Interviewer: The target is a Tyr recombinase domain-containing protein from Paenibacillus, or possibly one domain of it: MSRITKDELVLFISDLEKYEDIALLLCTFLGITREELSTLTVNSVLKDDLFLYDRDKTRVFNYNDTSEHQLLRSLLARMNEEEIRNISRNMDERFVRLGELINMKNMTFDYIRASGKEAGTF

The starting nanobody, numbered sequentially along its chain, is: QVQLVESGGGLVQAGGSLRLSCAASGILSDYTDVAWYRQDPGKQRALVARIFSRGETNYDDSVKGRFTISRDNAKNTVHLQMNSLKPEDTAVYYCNAFDYLEVEDYWGQGTQVTVSS

Computed backbone of the complex, before any changes:
């Protein structure tokens, strides 16, 4: 199965409406992990950075000037606490449904994250 | 280039209603969401209501059941119907348009809403 490119991701995003679904795809493509996603709150979201947690480890995710980083920054700044918590909610089932919307078989967290790595985002 | 022009603000007694309007002076893409934010003195702008390009809506809990956001794509306008107004609804209200595909963000100049007891 070939990986999706950045251009293909942008096309998929154009068919979505909810910010939490767009943010899920972007975070995953940009290398944010399942655990880091599950711990996001409004307090994680800073003007120029994300504070990410993986159990007892933290890291700072810095936005760069690429369009995918700037879109994620803009979306997270507009989302309330419930929307941010929803980014990771039922993630595996949501990836299946998102794949169906864009006619992609076997769309998973791991597939999208691997595609991001191949695209050089992390 | 898009310009947003708000109208409909003013002074109203508690329990009254106002209808805010936001007219866009340019073409909004199919990926543009429109929202109303409020700003209290010394605070950051806070979301009041948003209408997504495909019609879904989102409201702050404090206004649910009282405020209704609606969109008229033919007239390129968005409205905020504000019912059962309370003194705590007093703020400057801003119209915002955000194209999430091009990552373009437009703001109006704001309109004052003042609710007296």
């Amino acid at each position: 199965m070939s990986r999706i490119t950045k251009d293909e991701l942008v096309l998929f995003i154009s068919d979505l409406e909810k910010y939490e679904d767009i943010a899920l795809l972007l975070c995953t493509f940009l290398g944010i992990t399942r655990e880091e996603l599950s711990t996001l709150t409004v307090n994680s979201v800073l003007k120029d950075d994300l504070f990410l947690y993986d159990r007892d480890k933290t890291r700072v995710f810095n936005y760069n000037d690429t369009s995918e980083h700037q879109l994620l920054r803009s979306l997270l700044a507009r989302m309330n606490e419930e929307e941010i918590r929803n980014i990771s909610r039922n993630m595996d089932e949501r990836f299946v449904r998102l794949g169906e919307l864009i006619n992609m078989k076997n769309m998973t967290f791991d597939y999208i994250r691997a595609s991001g790595k191949e695209a050089g985002t992390f | 280039q898009v310009q947003l022009v708000e109208s409909g603000g003013g002074l109203v007694q508690a329990g009254g209603s106002l209808r805010l309007s936001c007219a866009a002076s340019g073409i909004l893409s199919d990926y543009t969401d429109v929202a109303w934010y409020r700003q209290d003195p010394g605070k950051q702008r806070a979301l009041v209501a948003r209408i997504f390009s495909r019609g879904e809506t989102n409201y702050d809990d404090s206004v649910k059941g009282r405020f209704t956001i609606s969109r008229d794509n033919a007239k390129n306008t968005v409205h905020l119907q504000m019912n059962s107004l309370k003194p705590e609804d007093t703020a400057v209200y801003y119209c915002n348009a955000f194209d999430y595909l091009e990552v373009e963000d437009y703001w109006g100049q704001g309109t004052q809403v003042t609710v007296s007891s």

Designer: All structures and effects here come from a prediction model, and real binding may differ.

Interviewer: Describe the change in predicted affinity resulting from N96K.

Designer: Predicted affinity falls. This puts a positive charge at the base of the binder's CDR3 loop. Neither version settles reliably on the target, so no contact explains the drop.

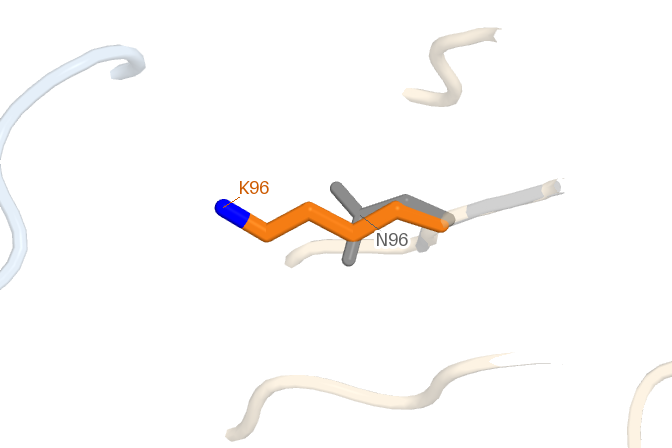
N96K, with the old binder laid onto the new pose and no target residue near enough to draw; close-ups show old side chains gray, new ones orange and target residues blue. Dashes in these pictures mark polar contacts in a single prediction; the description keeps to bonds found in a majority of the models.

Interviewer: True or false: R50I would boost the binder's predicted affinity.

Designer: False; it goes down. In CDR2, a charged hydrogen-bond donor becomes a branched hydrocarbon. The binder's placement stays uncertain, so the cause is unclear.

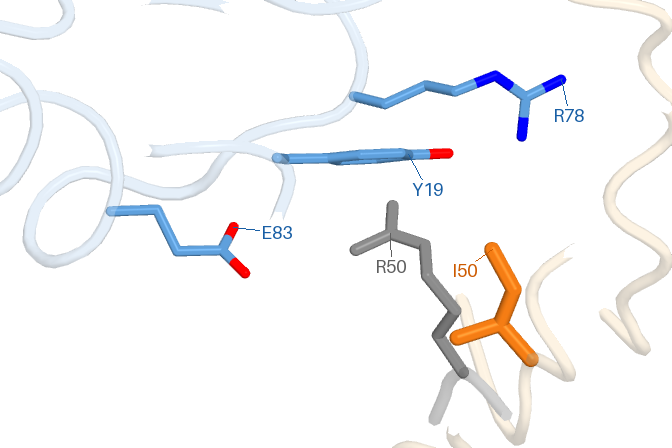
R50I, with the target's Tyr19, Arg78 and Glu83.

Interviewer: So if I introduce N58R, does predicted binding go down?

Designer: Yes, it drops. Arginine adds length and positive charge to CDR2, but there are no dependable contacts to compare.

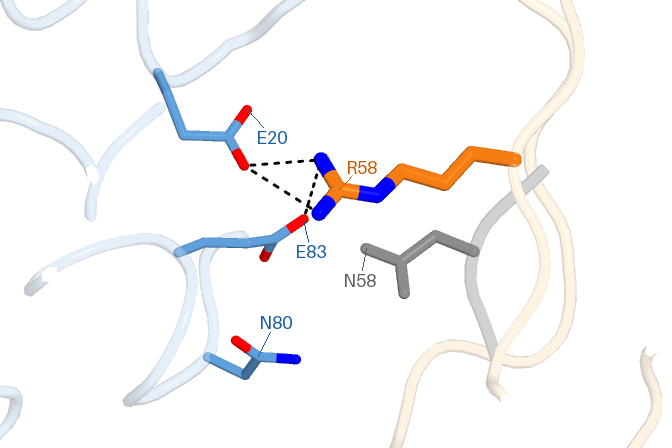
N58R, with the target's Glu20, Asn80 and Glu83.

Interviewer: What does D33E/D105P do to predicted affinity?

Designer: It falls. An acid in CDR1 lengthens, and one in CDR3 becomes a rigid proline. The pose remains unresolved, and neither substitution can be singled out.

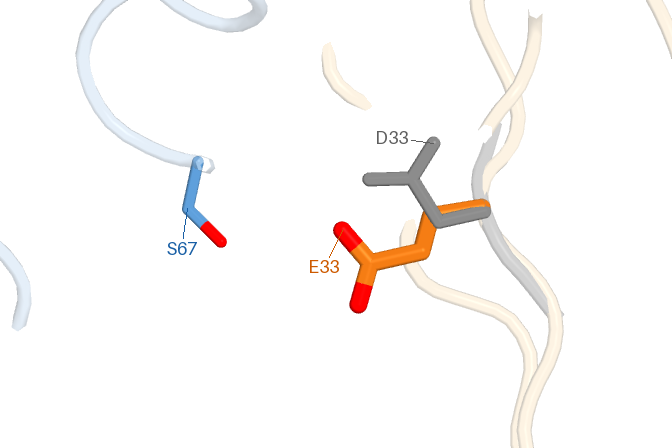
D33E, with the old binder laid onto the new pose and the target's Ser67 drawn.

Interviewer: True or false: L101D would raise predicted affinity.

Designer: False; it declines. A hydrophobic CDR3 side chain becomes an acid, which is costlier to bury, though I can't tell whether it is buried here.

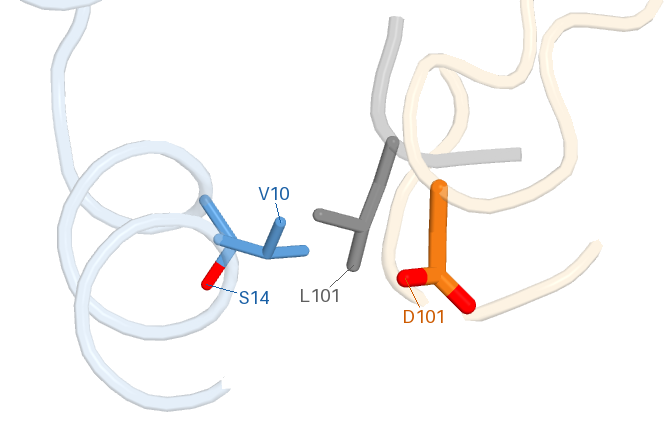
L101D, with the target's Val10 and Ser14.

Interviewer: If I introduce F52K, is binding expected to weaken?

Designer: Yes, it weakens. CDR2 trades an aromatic ring for a flexible, charged chain, again without a trustworthy picture of the interface.

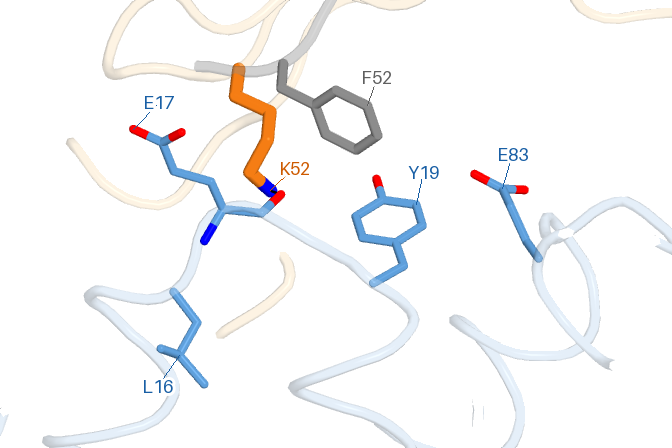
F52K, with the target's Leu16, Glu17, Tyr19 and Glu83.

Interviewer: Describe the predicted effect of F52L/Y100W.

Designer: Affinity falls. CDR2 loses a ring while CDR3 gets a larger one. The model still can't place the binder firmly, and either substitution could be responsible.

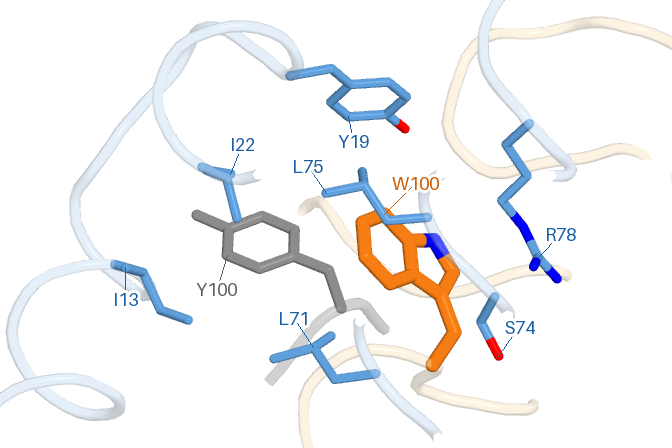
Y100W, with target residues including Ile13, Tyr19, Ile22 and Leu71.

Interviewer: True or false: F98W/D105L would improve predicted affinity.

Designer: False; it goes down. Together they make CDR3 bulkier and more hydrophobic, but yield no definite binding mode to interpret.

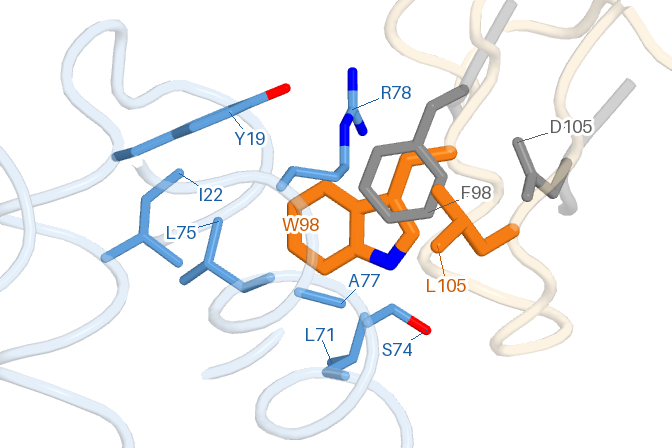
F98W/D105L, with target residues including Tyr19, Leu71, Ser74 and Arg78.

Interviewer: So with D105W, does predicted binding go down?

Designer: Yes, it drops. A large aromatic replaces the CDR3 acid, and the contacts are too uncertain to say why that hurts. The starting sequence remains the best design so far.

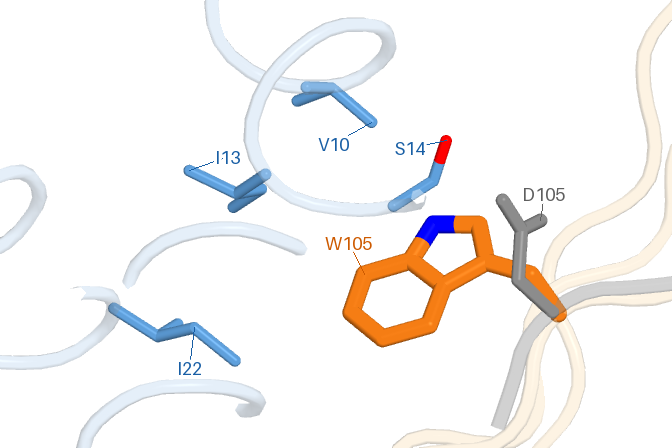
D105W, with the old binder laid onto the new pose and the target's Val10, Ile13, Ser14 and Ile22 drawn.

Interviewer: How does predicted affinity respond to R54K?

Designer: It rises, and the binder now has a defined pose. Its Lys54, in CDR2, hydrogen-bonds to the backbone of the target's Ser14 and lies against Asp15 and Glu17, where a helix runs into a loop. A positive charge suits those acids. Arginine is positive too, so perhaps lysine's slimmer tip fits better. This variant becomes the best design so far.

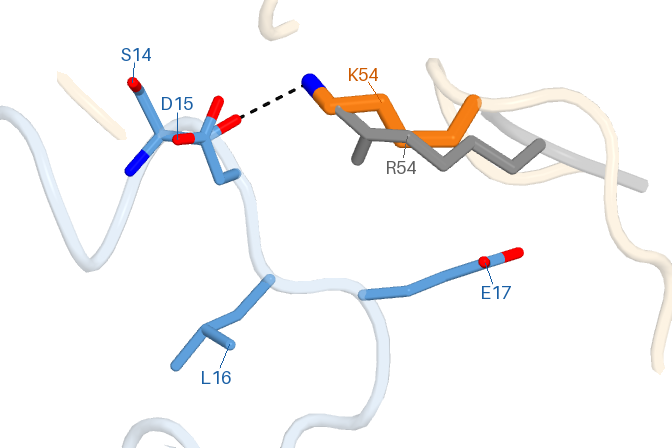
R54K, with the target's Ser14, Asp15, Leu16 and Glu17.

Interviewer: True or false: adding T32N would boost predicted affinity.

Designer: True, it goes up a great deal. In the binder's CDR1, Thr32 makes no consistent contact, whereas Asn32 hydrogen-bonds to the backbone of the target's Ser14. Its amide probably reaches where threonine's shorter side chain cannot.

The surroundings shift too. The binder's Arg50 gains a hydrogen bond to the target's Tyr19, and the backbones of binder residues 54 and 55 bond to the target's Glu17. Meanwhile, the binder's Tyr31 and Lys54 lose their contacts with Ser14, and its Tyr100 loses a bond to the target's Leu16 backbone. The gain may reflect this whole reseating. T32N is carried forward with R54K.

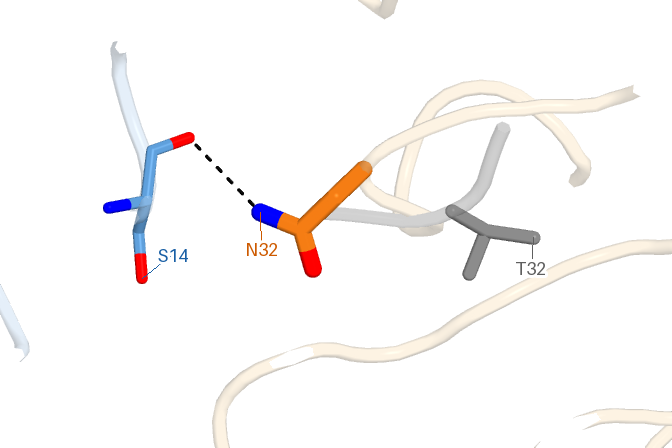
T32N, with the target's Ser14.

Interviewer: So if I introduce D33E by itself, does predicted binding go down?

Designer: Yes, it drops. The binder's Asp33 hydrogen-bonds to the target's Tyr19 and rests against it, and Glu33 does both as well. The contacts don't account for the loss, though the longer chain may fit less comfortably.

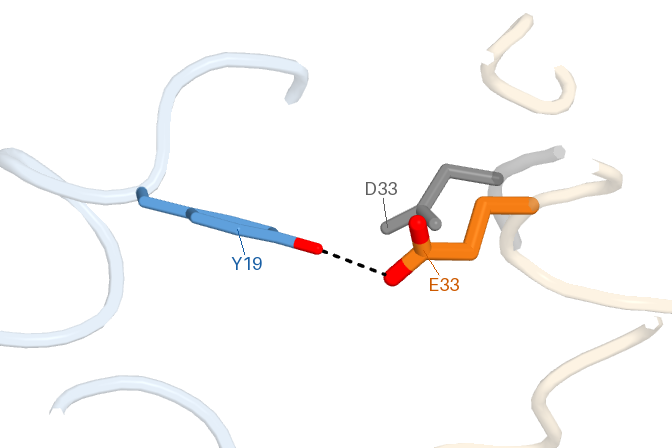
D33E, with the target's Tyr19.

Interviewer: Describe the change in predicted affinity from D33N.

Designer: It falls sharply. Asn33 keeps the hydrogen bond to the target's Tyr19 but no longer packs against it, and the binder's Arg50 loses its own bond to that tyrosine. Aspartate's charge may help hold Arg50 in place. With glutamate also faring worse, both charge and length seem to matter, and Asp33 stays.

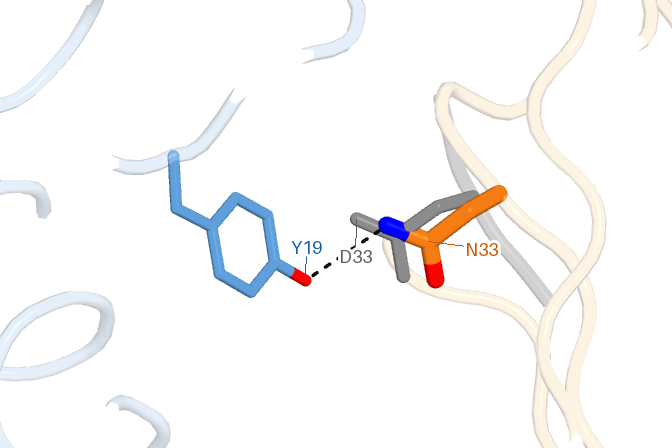
D33N, with the target's Tyr19.

Interviewer: True or false: S53R/K54T would strengthen predicted binding.

Designer: False; it weakens. In CDR2, Ser53 only grazes the target's Glu17, and Arg53 merely brushes the target's Ser14 and Asp15. Thr54 hydrogen-bonds to Glu17, but Lys54's salt bridge to Asp15 disappears, as do the bonds from the binder's backbone at 54 and 55 to Glu17. Moving the positive charge along by one residue apparently fails to replace them, though the two substitutions can't be separated.

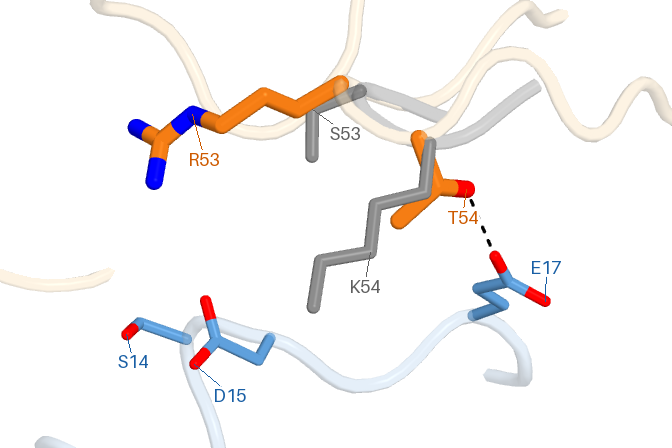
S53R/K54T, with the target's Ser14, Asp15 and Glu17.

Interviewer: If I introduce F98W alone, does predicted binding go down?

Designer: Yes, it drops. The binder's Phe98 sits against Leu71, Ser74 and Arg78 on a target helix. Trp98 keeps those and also reaches the target's Tyr19 and Leu75. The wider contact brings no benefit, possibly because the larger ring crowds the site. Phe98 stays.

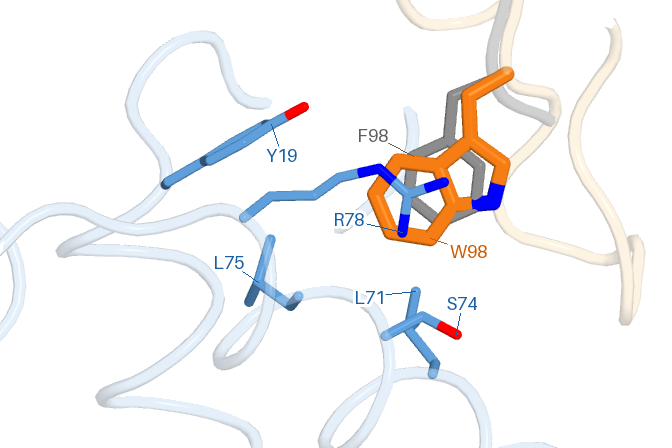
F98W, with the target's Tyr19, Leu71, Ser74, Leu75 and Arg78.

Interviewer: Describe the change in predicted affinity resulting from E56G/L101P.

Designer: It rises greatly. In CDR2, Glu56 holds a negative charge near the target's Glu17. Gly56 removes that likely repulsion while keeping the backbone hydrogen bond to Glu17, although the binder's Lys54 loses its equivalent bond. In CDR3, Pro101 contacts the target's Val10 just as leucine does, and may stiffen the loop. Either or both could supply the gain, and both are kept.

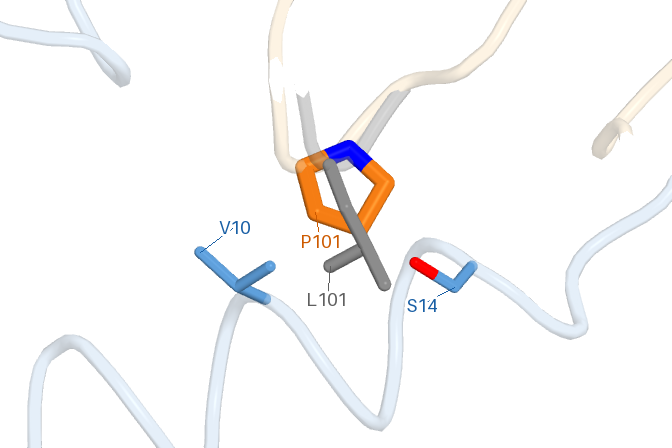
L101P, with the target's Val10 and Ser14.

Interviewer: Which design comes out best overall?

Designer: The one carrying T32N/R54K/E56G/L101P, with a confidently modelled interface and far stronger predicted binding than the start: QVQLVESGGGLVQAGGSLRLSCAASGILSDYNDVAWYRQDPGKQRALVARIFSKGGTNYDDSVKGRFTISRDNAKNTVHLQMNSLKPEDTAVYYCNAFDYPEVEDYWGQGTQVTVSS

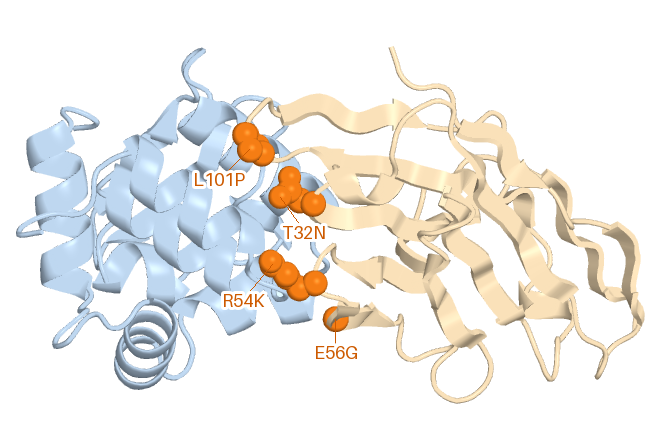
The final complex, with the target pale blue, the binder pale orange and side chains differing from the start as orange spheres.

Interviewer: What does this target want from a binder?

Designer: Around the target's Ser14 to Tyr19, the predictions favor closely matched polar groups. The binder's Asn32 bonds to the Ser14 backbone, its Lys54 pairs with Asp15, and its Gly55 and Gly56 offer backbone to Glu17. Its Asp33 and Arg50 both bond to Tyr19, while its aromatic Phe52 covers Glu17 and Tyr19.

On the target's helices, they favor mostly hydrophobic packing from CDR3: Phe98 against Leu71, Ser74 and Arg78; Tyr100 against Ser14, Ile22 and Leu71; Pro101 against Val10; and Val103 against Ser67, Gln70 and Leu71. The binder's Asp105 adds a salt bridge to the target's Arg78.

They disfavor lengthening or neutralizing the binder's Asp33, enlarging its Phe98 and, less certainly, giving up Lys54 or placing an acid beside the target's Glu17. One like-charge pairing remains unexplored, between the binder's framework Asp61 and the target's Glu82. Overall, the predictions favor side chains of the right length and charge over added bulk.